Mutations in a minibinder against Rabphilin-3A

The target is the RabBD domain of mouse Rabphilin-3A: QRKQEELTDEEKEIINRVIARAEKMEAMEQERIGRLVDRLETMRKNVAGDGVNRCILCGEQLGMLGSACVVCEDCKKNVCTKCGVETSNNRPHPVWLCKICLEQREVWKRSGAWFFKG

The starting design is a 78-residue minibinder: SPELEYVIRVLKQLRYEVNLIVRFVRINNVDEEGKRYYKRVIFQMLIDAYAELEDYFEDEVMEYLKGFWKEVLEILDN

Predicted complex (target, then binder):
């Protein structure tokens, strides 16, 4: 039996593997997050509508004479059903998100920002 | 349920691995710069666990991980 404060050789090897795994994952996720942020910035620059009478993303006319629309749960803007995505995962009530807010949630999830909400 | 057993298994393994790192940091009297490094490693492990478990009991998993993170910070900062 070892003293309580000493690490065994097996425990040291576990620590080394865990650290290496975390460093590899961090590097891969930083690159992924960078690409997600770049895509999000591009999407925001290309917003074509007001999110009221026209789809916030593509600018297509909404309503009775135009395309059907949904309201994005996060930004509360109107989007067409091509620029919106329905989500039902892990929720009793599915919600719609515009593609920009969907990508924003992914950035928050992958960066760990989700820990500091709610 | 099989889903709950899976979540518990993942969180127990995570806790075991994180606590080994915390023990290493304390035994070796790691300085503040080193503590920042190991905190970053541990935080990444928590993010990875959340991503692994996001389809199962998401709110409960998030609360568990937030609590565990606070516990780690209290140990390392004292």
């Amino acid at each position: 039996q070892r003293k309580q404060e000493e690490l065994t050789d097996e425990e040291k090897e576990i620590i080394n593997r865990v650290i290496a795994r975390a460093e590899k994952m961090e590097a891969m996720e930083q690159e992924r997050i960078g690409r997600l942020v770049d895509r999000l910035e591009t999407m925001r620059k290309n917003v074509a509508g007001d999110g009221v009478n026209r789809c916030i993303l593509c600018g297509e006319q909404l309503g009775m004479l135009g395309s059907a629309c949904v309201v994005c749960e996060d930004c509360k803007k109107n989007v067409c059903t091509k620029c919106g995505v329905e989500t039902s995962n892990n929720r009793p009530h599915p919600v719609w998100l515009c593609k920009i807010c969907l990508e924003q949630r992914e950035v928050w999830k992958r960066s760990g920002a989700w820990f500091f909400k709610g | 349920s099989p889903e709950l057993e899976y979540v518990i298994r993942v969180l127990k393994q995570l806790r075991y691995e994180v606590n080994l790192i915390v023990r290493f940091v304390r035994i070796n009297n790691v300085d503040e710069e080193g503590k920042r490094y190991y905190k970053r490693v541990i935080f990444q492990m928590l993010i990875d666990a959340y991503a692994e478990l996001e389809d199962y009991f998401e709110d409960e998993v998030m609360e568990y991980l937030k609590g565990f993170w606070k516990e780690v910070l209290e140990i390392l900062d004292n």

The effect of each mutation, like every structure described, is inferred by computation rather than measured.

1. Problem: Which label fits I27Q, in the binder's first helix: beneficial, detrimental or neutral? Solution: Neutral, by prediction. I27 rests against target E5 and L7, whereas glutamine hydrogen-bonds to the backbone of E5. One interaction may offset the other along this target loop. The starting sequence remains the working design.

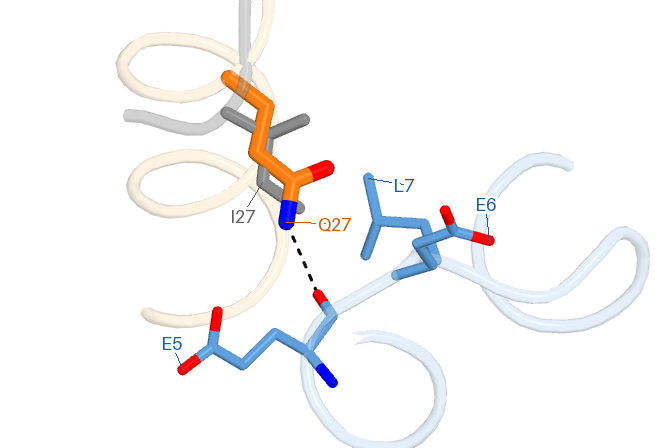
I27Q beside target E5, E6 and L7, with the old side chain gray, the new one orange and target residues blue. Dashes in these pictures mark polar contacts in a single prediction; the discussion ignores those that don't recur across predictions.

2. Problem: Would Y50F and W69L together compromise the binder's hold on the target? Solution: Unlikely; the hold is predicted to tighten. In helix 2, F50 keeps the tyrosine's contacts with target K109 and W114, so the hydroxyl seems dispensable. In helix 3, L69 meets target F115, where tryptophan has no consistent partner. Either mutation could supply the gain, and both enter the working design.

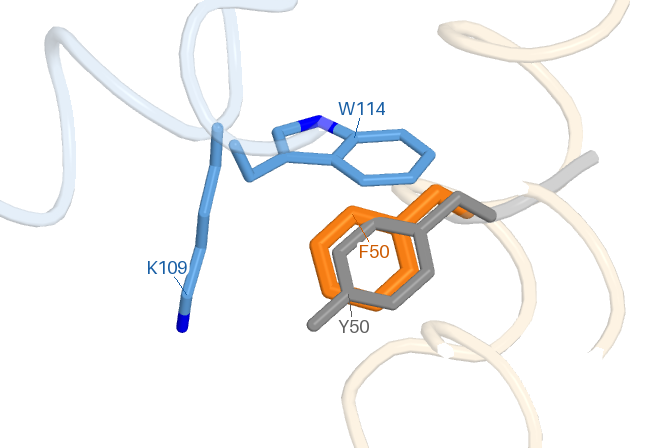
Y50F with target K109 and W114.

3. Problem: In your view, is L46T, in helix 2, a gain or a loss for binding? Solution: Seemingly neither; the prediction is a wash. Leucine lies against target F115, while the smaller, more polar threonine only grazes target W114. Binder E54 also loses its salt bridge to target K109. Neither lost contact appears essential, and the working design keeps L46.

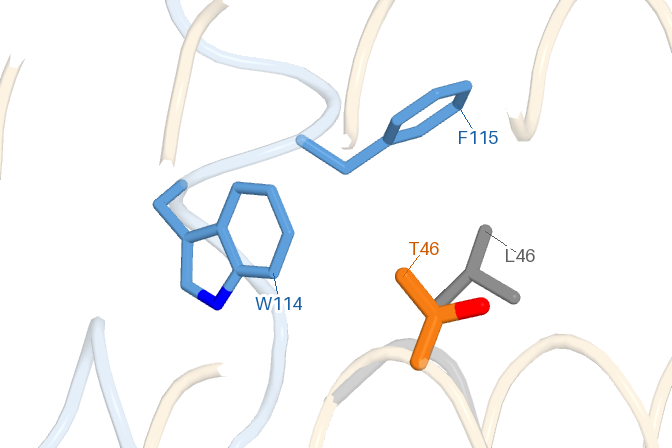
L46T near target W114 and F115.

4. Problem: Would you expect I27Y to destabilise the complex? Solution: No, predicted stability stays about the same. I27 now only brushes target E5 and L7, and tyrosine settles against E5. Nearby, binder L20 gains target L7, binder I21 gains target I15, and binder F24 moves from L7 to I15. Position 27 seems tolerant of quite different side chains, and isoleucine stays.

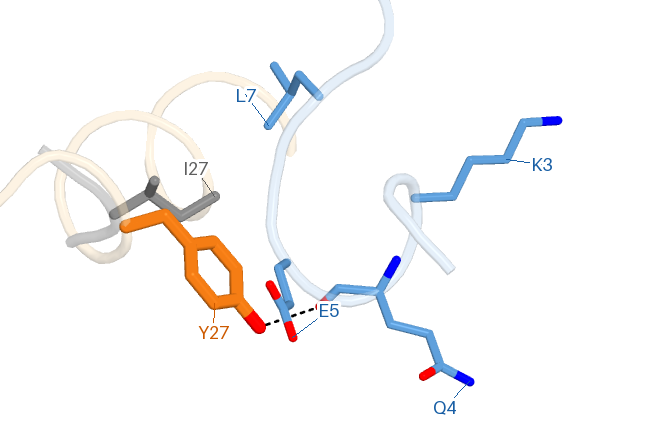
I27Y alongside target K3, Q4, E5 and L7.

5. Problem: Say we put E58Y into helix 3. Gain, loss or no real change in binding? Solution: A predicted gain. Glutamate's salt bridge with target K109 gives way to tyrosine packing against target R105 and K109, whose long carbon stems plausibly suit a ring. Binder F43 and L46 shift to target W114 from F116 and F115 respectively, binder I47 reaches target R110, and binder E54 loses its salt bridge. Y58 joins the working design.

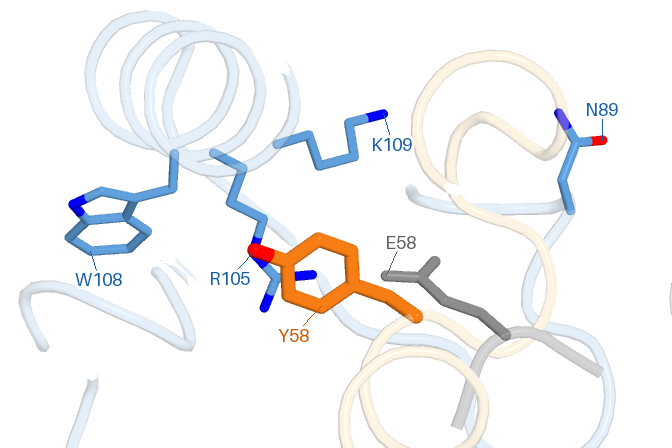
E58Y among target N89, R105, W108 and K109.

6. Problem: Would a design with E17R and F43I bind less well than the working design? Solution: Yes, less well, as modelled. Either side chain at binder position 17 touches target V18, though arginine brings positive charge near target R21. Binder F43 spans target G112, W114 and F115, but isoleucine reaches only F115, which binder K70 no longer touches. Reduced packing or charge repulsion could be responsible. Neither mutation is kept.

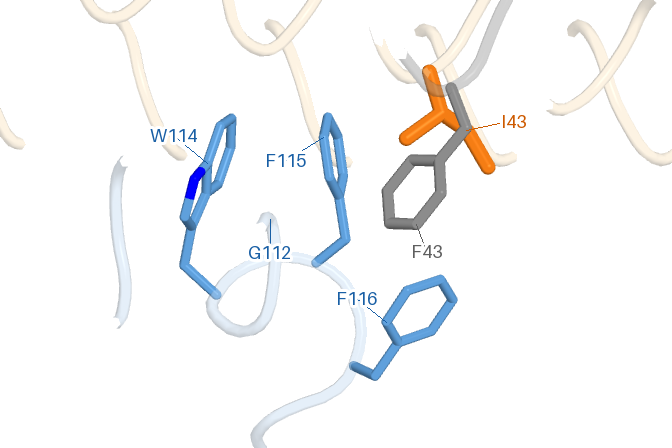
F43I with target G112, W114, F115 and F116.

7. Problem: Choose one label for F24D with L46F: beneficial, detrimental or neutral. Solution: Strongly detrimental, by prediction. In the working design, F24 contacts target L7 and L46 contacts target W114. The variant cannot be placed reliably on the target, so its contacts are unknown. Aspartate may be a poor neighbour for leucine, or the new ring may crowd the tryptophan. Both mutations are dropped.

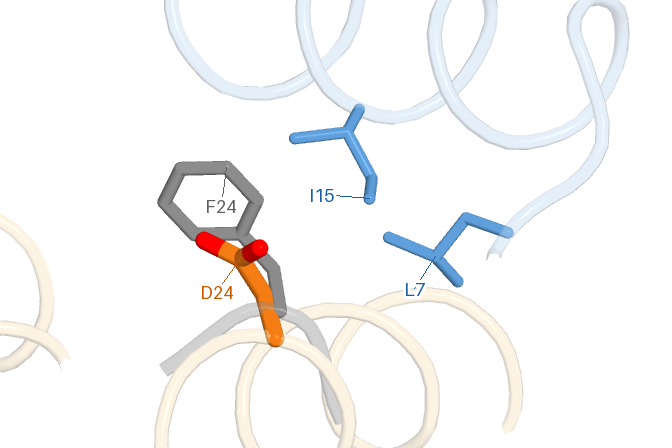
F24D near target L7 and I15, with the variant superimposed on the earlier design's pose.

8. Problem: Would F50M likely compromise the binder's hold? Solution: Yes, the computed hold weakens. Phenylalanine touches both target K109 and W114, whereas methionine retains only W114. Binder F43 and L46 also slip off that tryptophan. A slim, flexible chain probably fills this space less well than a flat ring. The working design keeps F50.

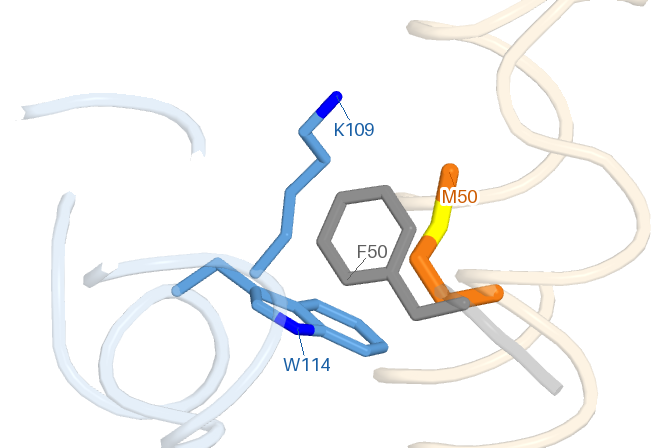
F50M beside target K109 and W114.

9. Problem: Would you call L20N with M62R a gain or a loss for binding? Solution: A large predicted loss. Binder L20 nestles among target E11, I14 and I15, while binder M62, in helix 3, leans on target W114. No trustworthy arrangement emerges for the variant. Putting polar side chains into two hydrophobic contacts is a likely cause, though their shares cannot be separated. Neither is carried forward.

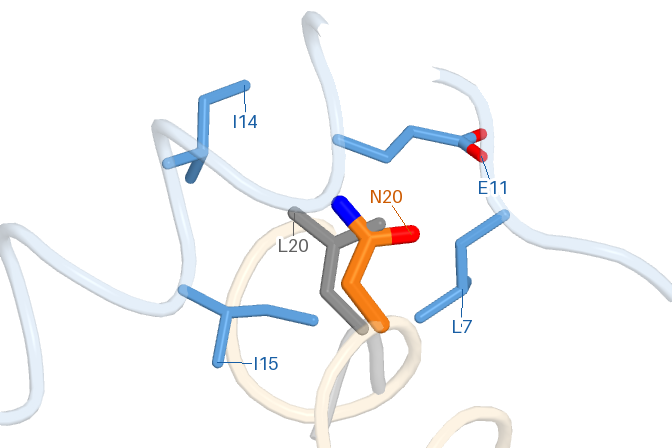
L20N with target L7, E11, I14 and I15.

10. Problem: Would you expect F50P to destabilise the complex? Solution: Yes, the complex is predicted to be far less stable. Proline still touches target K109 and W114, so the partners alone do not explain the size of the drop. It lacks both the broad aromatic face and a backbone NH, and may distort helix 2. F50 stays.

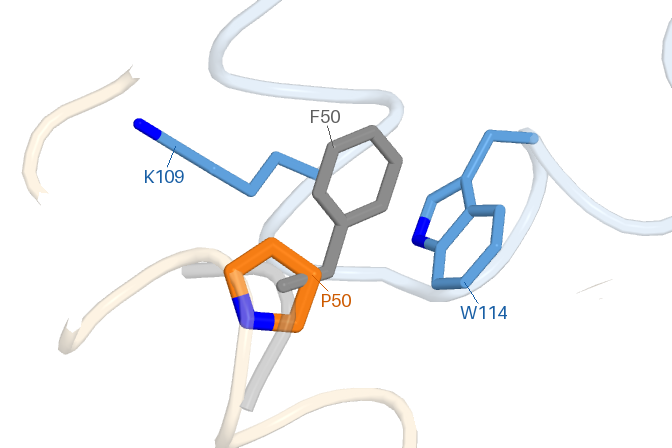
F50P beside target K109 and W114.

11. Problem: Say we build L20V into helix 1. Gain, loss or no real change? Solution: A loss in predicted binding. Valine keeps leucine's partners, target E11, I14 and I15, and binder E17 and F24 even add contacts with target I14 and I15 respectively. That leaves the loss unexplained, although valine's shorter reach and weaker preference for helices may matter. The working design retains L20.

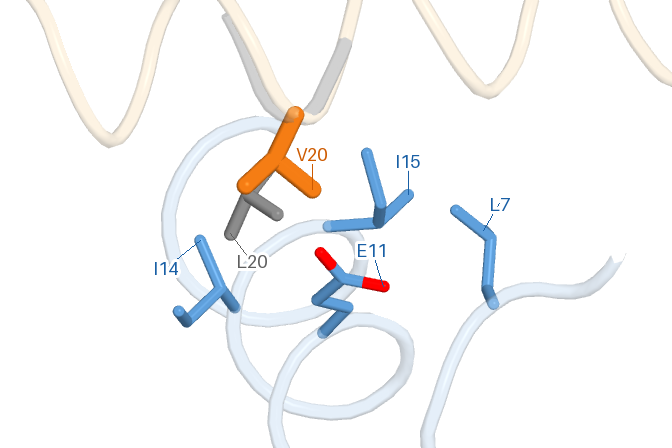
L20V among target L7, E11, I14 and I15.

12. Problem: Would the K66Y design bind less well than the working design? Solution: Yes, weaker binding is expected. From helix 3, lysine lies along target W114 and F115 and hydrogen-bonds to the backbone of target K117. Tyrosine keeps only the F115 contact. A flexible carbon chain with a polar tip apparently does two jobs that the ring cannot combine here. K66 remains.

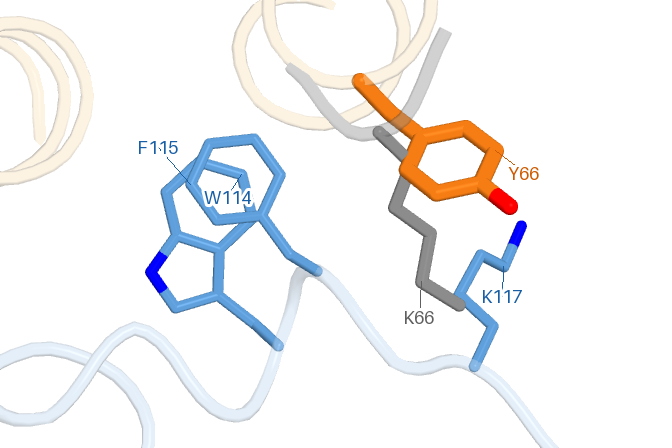
K66Y with target W114, F115 and K117.

13. Problem: Is A51L, in helix 2, beneficial, detrimental or neutral? Solution: Beneficial, by prediction. Both residues touch target R110, but leucine probably covers more of its stem. Binder Q44 gains target M25, while binder F43 and L46 leave target W114 for F116 and F115. Those same shifts accompany the loss with F50M, so they are unlikely to explain the gain alone. L51 enters the working design.

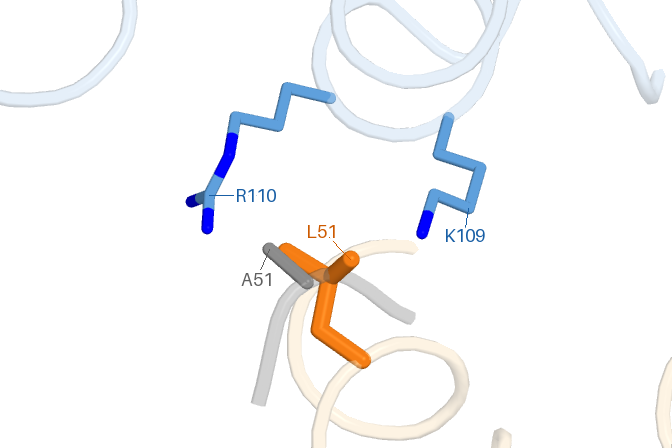
A51L next to target K109 and R110.

14. Problem: Would V41A, in helix 2, compromise the binder's hold? Solution: Unlikely; the modelled hold stays about the same. Valine sits against target I19, whereas alanine only skims target I19 and A22. Neighbours may compensate, since binder I21 picks up target I15 and I19, and binder F24 also reaches I15. The working design keeps V41.

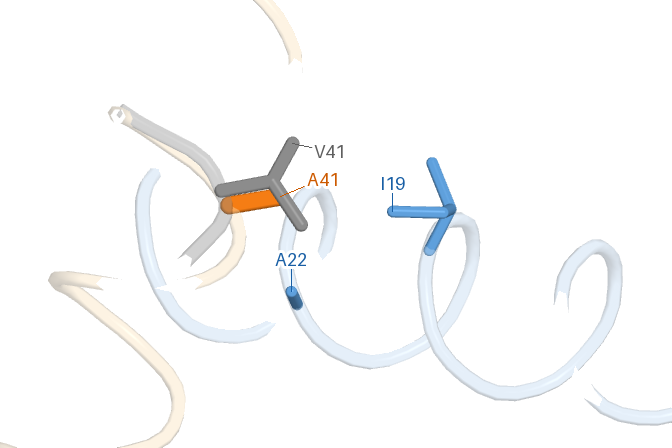
V41A near target I19 and A22.

15. Problem: In your view, is R40Q, in helix 2, a gain or a loss? Solution: Seemingly neither, as computed. Arginine forms a salt bridge with target E26, and glutamine substitutes a hydrogen bond while still lying against it. Binder Y37 loses its packing against target E23. A neutral polar partner appears sufficient for E26, but the mutation is not carried forward.

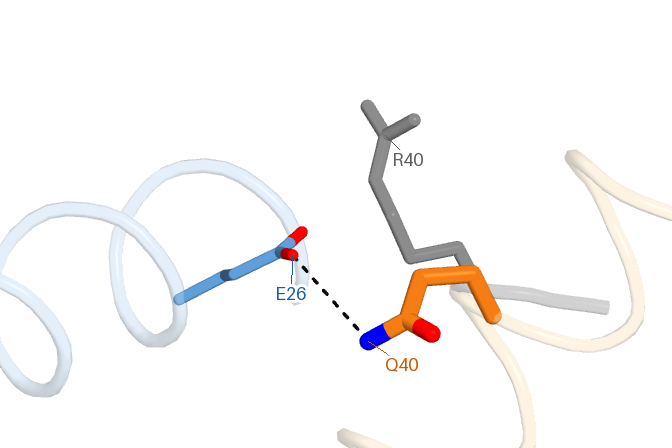
R40Q with target E26.

16. Problem: Would you expect D55S, in a binder loop, to destabilise the complex? Solution: No, predicted stability is about the same. Aspartate makes only glancing contact with target N90, and serine forms a backbone hydrogen bond with it. Such a bond between loops may be worth little more than the bonds to water it replaces. D55 stays.

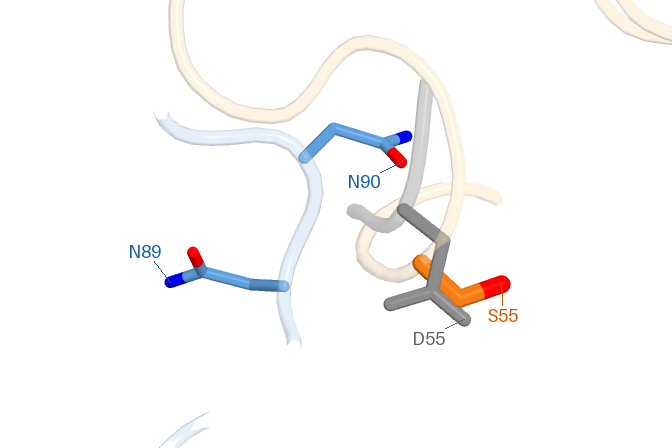
D55S beside target N89 and N90.

The best design overall is design 13, which carries Y50F, A51L, E58Y and W69L and is predicted to bind far better than the start, with a confidently modelled interface.

Its sequence is: SPELEYVIRVLKQLRYEVNLIVRFVRINNVDEEGKRYYKRVIFQMLIDAFLELEDYFYDEVMEYLKGFLKEVLEILDN

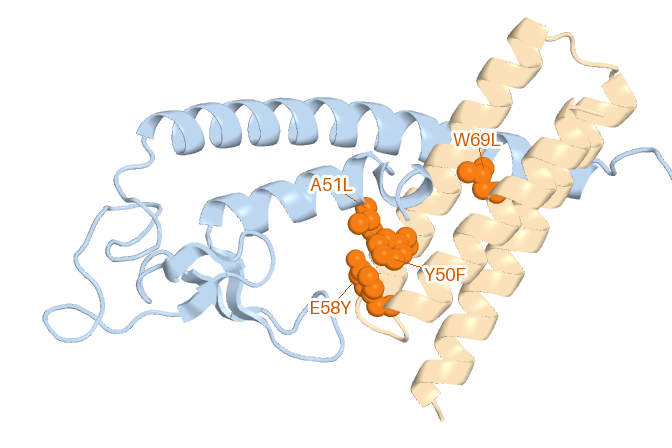
The whole final complex, with the target pale blue, the binder pale orange and the side chains that differ from the start as orange spheres.

What does this target want from a binder? The predictions favor hydrophobic coverage of two patches. On the first, binder L20 meets target E11, I14 and I15, with leucine preferred to valine, and binder F24 covers target L7. Salt bridges from binder E17, R23 and R40 to target R21, E11 and E26 border this patch, although glutamine serves about as well at 40.

On the second patch, from target K109 to K117, the predictions favor an aromatic ring at binder position 50, leucine over alanine at 51, and lysine over tyrosine at 66. Binder F43, M62 and L69 add hydrophobic packing around target W114 and F115, though their value, like that of F24, is inferred only from paired mutations. Tyrosine is favored over glutamate at binder position 58, but its partners vary: in the final complex it rests on target N90 and R91.

Binder positions 27, 40, 41 and 55 accept the mutations tried without predicted benefit, as 46 accepts threonine. The predictions argue against methionine and especially proline at 50, against E17R with F43I, and strongly against the pairs F24D with L46F and L20N with M62R, both of which bring polar or charged groups into hydrophobic contacts.